# Changes to a nanobody against the DUF2187 domain-containing protein of Oenococcus

The target is a DUF2187 domain-containing protein from Oenococcus; the binder is a nanobody. Residues are numbered sequentially along each chain shown.

Target sequence: MPLKPNELAEQNSRFRVGDVLLAEPYGGLQHPITGQVERIYEHSLLIEITDNQKDDQITVTEMNHRAVVPMDSVEIIKRGPKPKKTETDDDA

Starting binder sequence: QVQLQESGGGLVQAGGSLRLSCAASGSDVSGYPMGWYRQAPGKQREFVAISGDRRIIYAGSVKGRFTISRDNAKNTVYLQMNSLEPEDTAVYYCNVYDEDSNYWGQGTQVTVSA

Here is the predicted structure of the unmutated complex.
């Protein structure tokens, strides 16, 4: 099976799904957030927010604990599992 | 294998300053993010600052008061802490993120008295 777009982006990226990262404030957020990468796009990442400052709690809830953040605004603080072989495209 | 050793902690009055150091040994860490976390008694470890591959990021509670820096030639990261408050009292831990592993030091105590 050919790779899906997000799987192809992952192969060509310094990021992995499952990476934990710190991100600069984005959108309506006032403070840095910690998040785990769910999807990798060409210039951005979909992350699940796993830690946030209290002052941002309402905003994080309104965002459903998800953010699309620029790749140049983050630092990886923990690596996700190594990518699976190409037969694992059923999670897209 | 990386070993991390923090130093520079101590007792200081509110409004004072301390400079923490974290020396890495066993491997060159210059290509990896290094950071500081802290843990007060009865609380979870919390992020303080990171000197990353691309960016420096601070926790909002320390931004403007703390400065992280690196000396890659000495394999060392620093945390300059100014305008210290009693709420900064904690054990401060250095870490490095080495691709597949996250290494921690044993910590250095910082105590800020009123």
């Amino acid at each position: 099976m050919p790779l899906k777009p997000n799987e192809l982006a992952e192969q060509n990226s310094r990021f992995r799904v499952g990476d934990v990262l710190l991100a600069e404030p984005y959108g309506g957020l006032q403070h840095p957030i910690t998040g785990q990468v769910e999807r990798i796009y060409e210039h951005s990442l979909l992350i699940e927010i796993t830690d946030n400052q209290k002052d941002d709690q309402i905003t994080v809830t309104e965002m459903n604990h998800r953010a699309v953040v620029p790749m140049d605004s983050v630092e990886i603080i923990k690596r996700g599992p190594k990518p699976k072989k190409t037969e694992t495209d059923d999670d897209a | 294998q990386v070993q991390l050793q923090e130093s520079g902690g101590g007792l200081v009055q509110a409004g004072g300053s301390l400079r923490l150091s974290c020396a890495a040994s066993g491997s060159d860490v210059s290509g990896y993010p290094m950071g500081w976390y802290r843990q007060a008694p009865g609380k979870q470890r919390e992020f303080v600052a990171i000197s990353g591959d691309r960016r420096i990021i601070y926790a909002g509670s320390v931004k403007g008061r703390f400065t992280i820096s690196r000396d890659n030639a000495k394999n060392t990261v620093y945390l300059q802490m100014n305008s210290l408050e009693p709420e900064d009292t904690a054990v401060y831990y250095c870490n490095v993120y080495d691709e597949d592993s996250n290494y921690w030091g044993q910590g250095t105590q910082v105590t800020v008295s009123a």

Every structure and every outcome below is computed, each effect being read from how a structure prediction model rates the interface; nothing here is measured.

## 1. A59L

The first mutant carries A59L, a change near the end of CDR2. In the starting design, the small A59 makes no steady contact with the target.

Scored as a prediction, the A59L variant gets a plain verdict: beneficial. It becomes the best design so far. The modelled L59 lies against the target's H31 and Q53, and the backbone of the neighboring binder residue G60 now hydrogen-bonds to H31. A likely reason is size: leucine is long enough to reach a surface that alanine leaves uncovered, and its greasy side chain can bury against the carbon-rich parts of both residues.

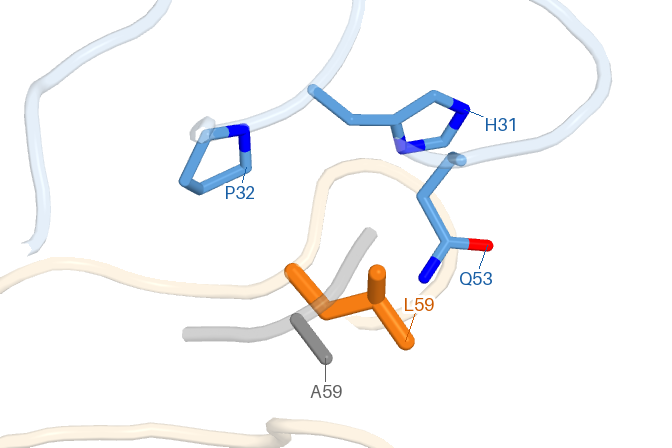
A59L, with the old side chain in gray, the new one in orange and the target's H31, P32 and Q53 in blue. These views use one predicted model apiece and draw its polar contacts as dashes; some don't hold up in repeat predictions, and the text doesn't count them.

## 2. P33G

This mutant changes P33, in CDR1, to glycine. P33 sits at the edge of the interface, where it makes only slight contact with the target's E75 and I76.

After P33G, the binder is predicted to bind more loosely, by a plain margin, so P33 stays. G33 has no steady contact with the target. Elsewhere the picture is mixed: the binder's I50 reaches the target's I77 and the side chain of Y97 hydrogen-bonds to the backbone of I76, while R55 loses its packing against E24 and G60 loses its backbone hydrogen bond to H31. Glycine has no side chain and allows the backbone more freedom, so a less settled CDR1 loop may be part of the cost.

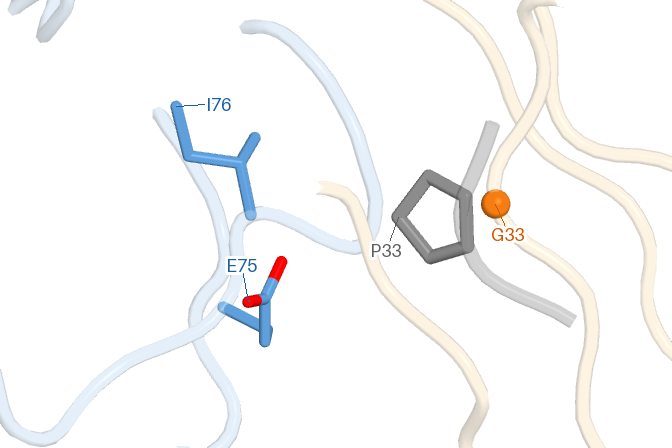
P33G, shown with the target's E75 and I76.

## 3. G52A

G52 lies in CDR2, and this mutant gives it a single methyl group by changing it to alanine. The original glycine comes only marginally close to the target's E75.

Carrying G52A, the binder is expected to attach to the target much less firmly. The change is dropped. The model no longer settles on a reliable placement for the mutant, so there are no new contacts to interpret. The only addition is a small side chain, which suggests that this part of CDR2 has little room to spare, though the prediction cannot show whether the problem is with the target or within the loop itself.

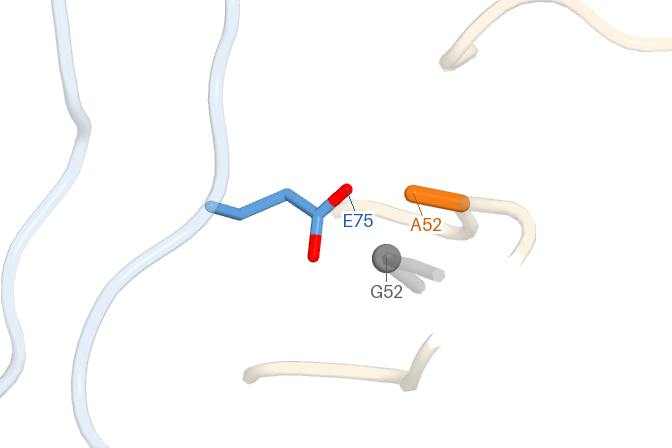
G52A, shown with the target's E75.

## 4. I50L

I50 opens CDR2 and rests against the target's L22. This mutant changes it to leucine, which has the same atoms in a different branching pattern.

I50L is evaluated for its effect on binding to the target, and the computed call is favorable, by a plain margin. The best design so far now carries both A59L and I50L. In the model, L50 keeps its contact with L22 and adds one with the target's E75. Since size and greasiness are essentially unchanged, the gain probably comes from shape: leucine branches one carbon farther out, which may let it cover both target residues at once.

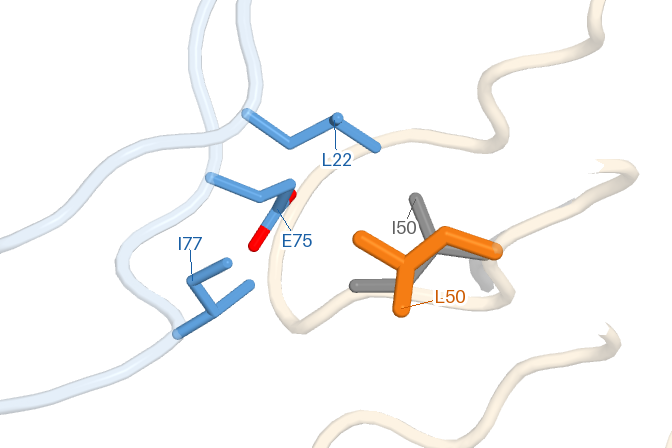
I50L, shown with the target's L22, E75 and I77.

## 5. Y97R

Y97 is in CDR3, where it rests against the target's I77. This mutant puts arginine there, exchanging an aromatic ring for a long, positively charged chain.

When it comes to Y97R, predicted binding to the target gets much worse, and Y97 is kept. R97 still touches I77, so the list of contacts does not explain the size of the loss. The nature of the contact may: a charged group gains little from lying beside a greasy isoleucine and pays a price for giving up water, whereas a tyrosine ring is comfortable there.

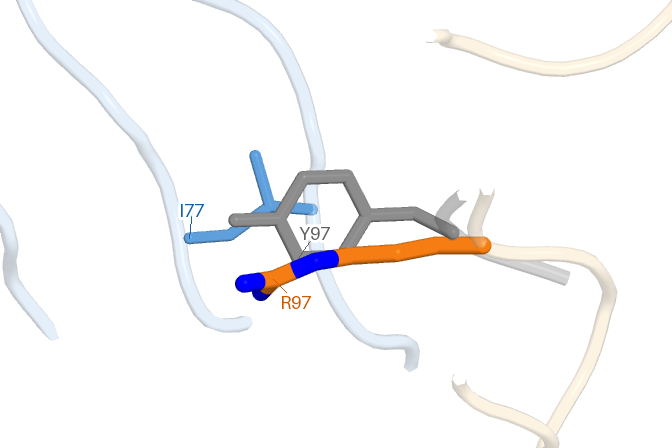
Y97R, shown with the target's I77.

## 6. L50F

The next mutant returns to position 50 in CDR2, changing L50 to phenylalanine. In the best design so far, L50 touches the target's L22 and E75.

Scored by prediction, the L50F variant draws a clear verdict: strongly detrimental. Leucine remains at position 50. Yet F50 holds on to L22 and E75 and even adds the target's I77, so the contacts alone do not account for the result. Phenylalanine is as greasy as the site could ask for, but it is bulkier and its ring is flat and rigid. A plausible reading is that the ring touches more while fitting less well.

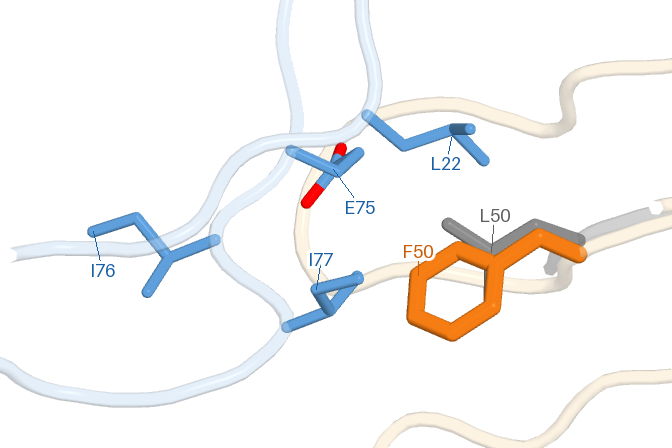
L50F, shown with the target's L22, E75, I76 and I77.

## 7. I57W

I57, in CDR2, is in the thick of the interface, touching the target's L22, E24, P32 and E75. This mutant replaces it with tryptophan, the largest of the natural side chains.

After I57W, the binder likely binds far more loosely, according to the model. The best design so far is unchanged. No dependable pose emerges, so the fate of the four old contacts cannot be read. Tryptophan is nonpolar enough for such surroundings, which makes its bulk the likelier difficulty: a space filled by isoleucine may not admit a double ring.

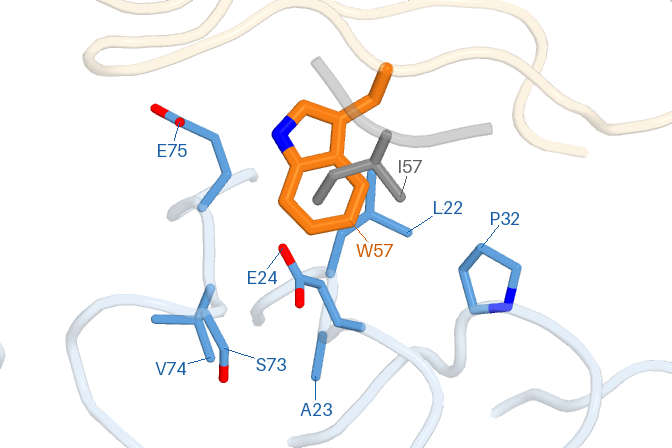
I57W, shown with the target's L22, A23, E24, P32, S73, V74 and E75.

## 8. I57M

Here I57 becomes methionine, a slim, flexible and still largely nonpolar side chain. The isoleucine it replaces touches the target's L22, E24, P32 and E75.

Carrying I57M, the binder is predicted to attach to the target less firmly, a plain loss, and I57 is retained. M57 keeps L22, E24 and E75 and picks up A23, but gives up P32. Around it, the binder's Q44 gains contacts with the target's N52, Q53 and K54, while E46 loses a hydrogen bond to Q53 and R55 loses its hydrogen bond to the backbone of D72 and its packing on S73. Methionine's floppiness may contribute, since a flexible chain must be pinned down on binding.

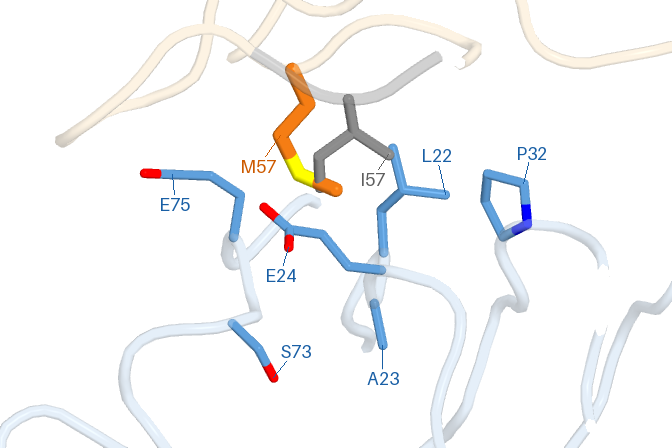
I57M, shown with the target's L22, A23, E24, P32, S73 and E75.

## 9. I57L

This mutant changes I57 to leucine, the closest match in size and greasiness. Once more, the residue being replaced touches the target's L22, E24, P32 and E75.

I57L is evaluated for its effect on binding to the target, and the predicted call is unfavorable, again by a plain margin. Isoleucine stays in place. L57 keeps L22 and E24 but no longer reaches P32 or E75. With size and polarity nearly constant, the shape of the side chain is the likely cause: isoleucine branches close to the backbone, and that form seems to cover this patch better than leucine's.

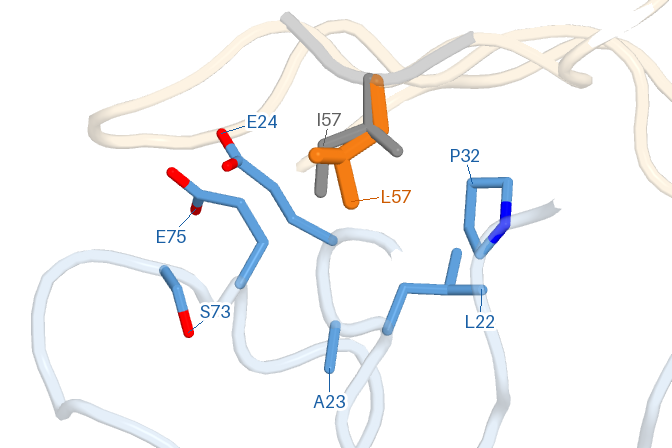
I57L, shown with the target's L22, A23, E24, P32, S73 and E75.

## 10. Y97P

Back in CDR3, this mutant changes Y97 to proline. The tyrosine's contact is with the target's I77.

When it comes to Y97P, modelled binding to the target gets much worse, and the change is not carried forward. P97 still touches I77, so once again the contact survives while the prediction falls. Proline is nonpolar, but it is much smaller than tyrosine, has no aromatic ring and stiffens the backbone. Any of these could matter, and this mutant cannot separate them.

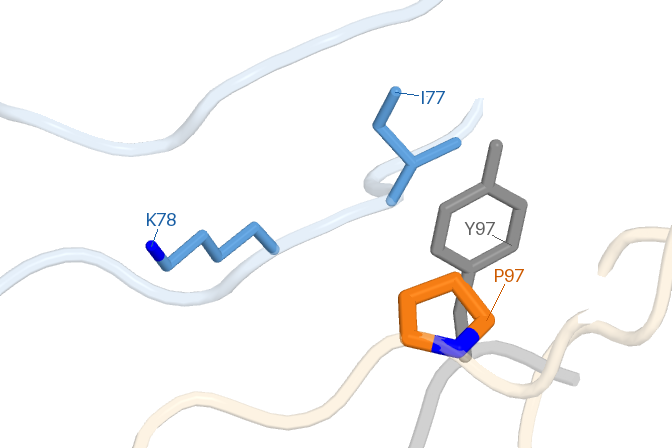
Y97P, shown with the target's I77 and K78.

## 11. R55V

R55 is among the best-connected residues in CDR2. It forms a salt bridge with the target's E24, packs against E24, S73 and E75, and hydrogen-bonds to the backbone of D72 through its side chain and to E75 through its own backbone. This mutant changes it to valine, which can keep only the backbone bond and some packing.

Scored computationally, the R55V variant earns a plain verdict: beneficial. The best design so far now has A59L, I50L and R55V. V55 touches S73, V74 and E75 and keeps the backbone hydrogen bond to E75. The salt bridge and the bond to D72 are gone, as is the binder E46's hydrogen bond to Q53; I57 trades E75 for A23. Valine probably suits the greasy V74, and it avoids the cost of stripping water from a charged arginine, which may offset what the salt bridge gave.

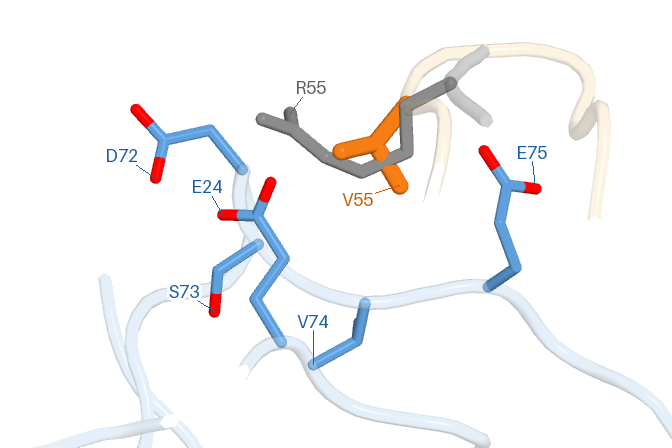
R55V, shown with the target's E24, D72, S73, V74 and E75.

## 12. I57R

In the new best design, I57 touches the target's L22, A23, E24 and P32. This mutant changes it to arginine, bringing a long, positively charged side chain to that spot.

After I57R, the binder is expected to bind far more loosely, and I57 remains. The model finds no trustworthy pose, so no contacts can be assigned to R57. The target's E24 is negatively charged and might have been a partner, but L22, A23 and P32 offer a charge nothing. The likely problem is placing a large, water-loving group among mostly nonpolar neighbors.

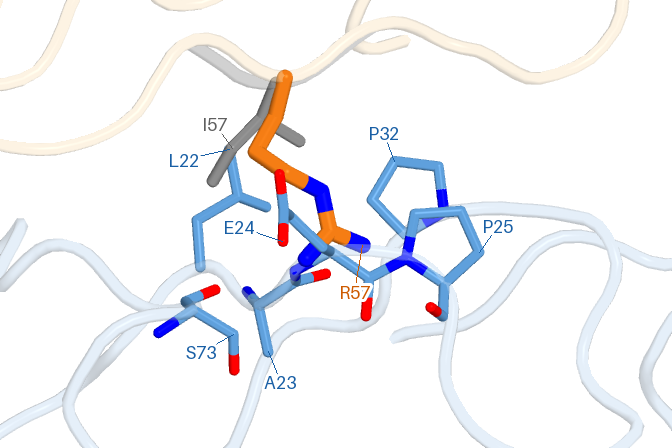
I57R, with the variant laid onto the earlier design's pose and shown with the target's L22, A23, E24, P25, P32 and S73.

## 13. L59I

This mutant changes L59, near the end of CDR2, to isoleucine. L59 touches the target's H31 and Q53.

Carrying L59I, the binder is predicted to attach to the target much less firmly, so leucine is kept. I59 touches the same two residues, and the only listed loss is elsewhere, between the binder's V55 and the target's V74. That is thin evidence for so large a drop. The two side chains differ only in where they branch, so the fit of leucine's shape may matter here, but the contacts do not settle it.

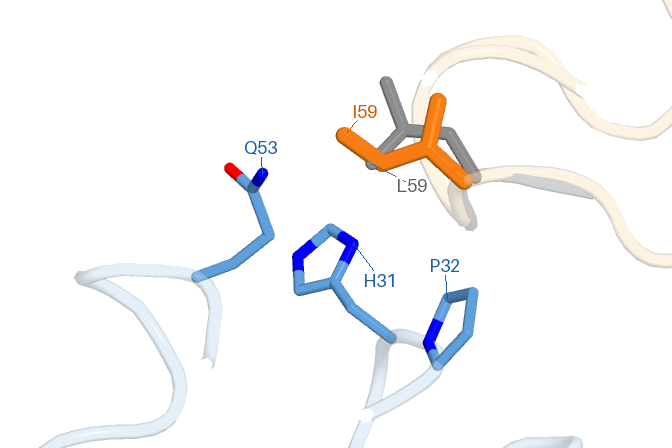
L59I, shown with the target's H31, P32 and Q53.

## 14. L59A

Here L59 is cut back to alanine, the residue found at this position in the starting design. The leucine's contacts are with the target's H31 and Q53.

L59A is evaluated for its effect on binding to the target, and the predicted call is strongly unfavorable. L59 stays. A59 loses both contacts and comes only faintly near P32, while the backbone hydrogen bond from the binder's G60 to H31 disappears too. This mirrors the first mutant in reverse: alanine is probably too short to cover this part of the target.

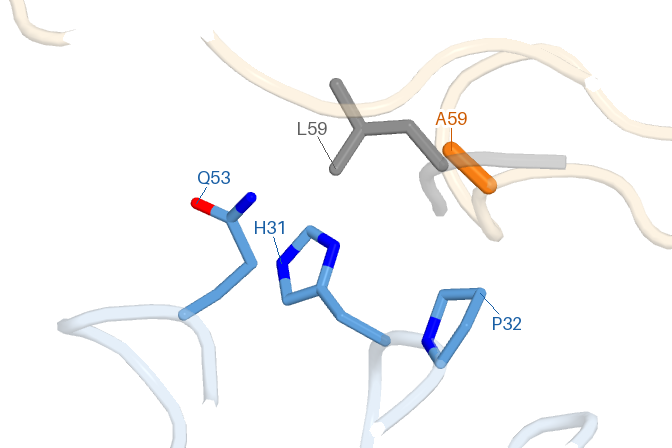
L59A, shown with the target's H31, P32 and Q53.

## 15. Y97D

Y97 in CDR3, still resting against the target's I77, is changed to aspartate in this mutant. The new side chain is short and negatively charged.

When it comes to Y97D, computed binding to the target gets much worse, and tyrosine is kept. D97 still touches I77 and even gains a hydrogen bond from its side chain to the backbone of K78. The extra bond evidently does not rescue the prediction. A likely reason is that a charged group is a poor companion for isoleucine and offers none of the broad surface of an aromatic ring.

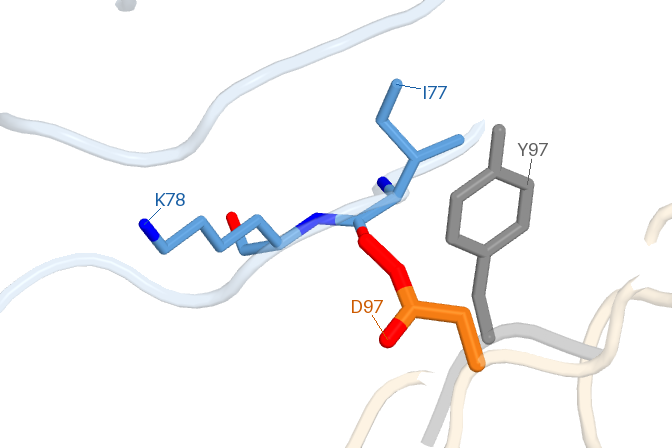
Y97D, shown with the target's I77 and K78.

## 16. Y97L

This mutant changes Y97 to leucine, which is greasy like the target's I77 that the tyrosine touches, but lacks the ring and its hydroxyl.

Scored as a prediction, the Y97L variant meets a firm verdict: strongly detrimental. The best design so far stands. L97 touches I76, I77 and R79, and elsewhere the binder's D100 forms a salt bridge with R16 and N102 hydrogen-bonds to the backbone of I77. Against this, F47 loses P32, V55 loses V74 and L59 loses H31. Greasiness alone therefore seems insufficient at position 97; the aromatic ring may be what is missed.

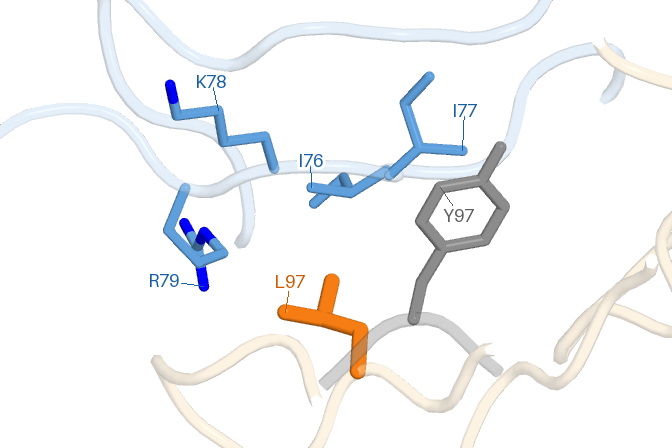
Y97L, shown with the target's I76, I77, K78 and R79.

## The final design

The overall best design carries A59L, I50L and R55V, and is predicted to bind far better than the starting design.

Final binder sequence: QVQLQESGGGLVQAGGSLRLSCAASGSDVSGYPMGWYRQAPGKQREFVALSGDRVIIYLGSVKGRFTISRDNAKNTVYLQMNSLEPEDTAVYYCNVYDEDSNYWGQGTQVTVSA

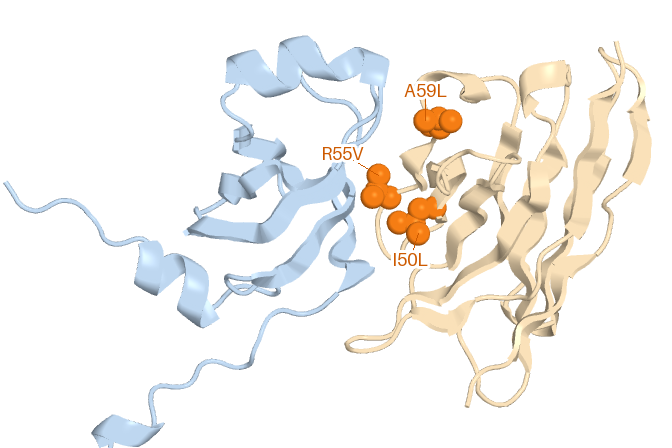
The whole final complex, with the target in pale blue, the binder in pale orange and the side chains that differ from the start as orange spheres.

## What this target wants from a binder

The predictions favor a CDR2 that lays compact, nonpolar side chains along the target, backed by an aromatic residue in CDR3. Shape matters as much as greasiness. Position 50 favors leucine over isoleucine or phenylalanine, against L22 and E75. Position 57 favors isoleucine, against L22, A23, E24 and P32; leucine and methionine cost something there, tryptophan and arginine far more. Position 59 favors leucine, against H31 and Q53, over both alanine and isoleucine.

At position 55, valine is favored over arginine even though a salt bridge is lost, a reminder that a visible charge pair need not be worth its cost. At position 97, tyrosine beside I77 outranks arginine, proline, aspartate and leucine, several of which keep or add contacts. Counting contacts is thus a poor guide on its own.

The predictions also favor leaving G52 and P33 alone, though each was tried with only one replacement. Backbone hydrogen bonds from D53, R54 and V55 to E75, and from G60 to H31, run alongside these side chains and seem worth preserving. F47, D53, R54 and E99 also touch the target but were never changed, so their importance is untested; R54 sits near the like-charged R14, which leaves its side chain an open question. What to avoid, on this evidence, is added bulk at positions 50, 52 and 57, charge at 57 and 97, and a side chain too short to reach at 59.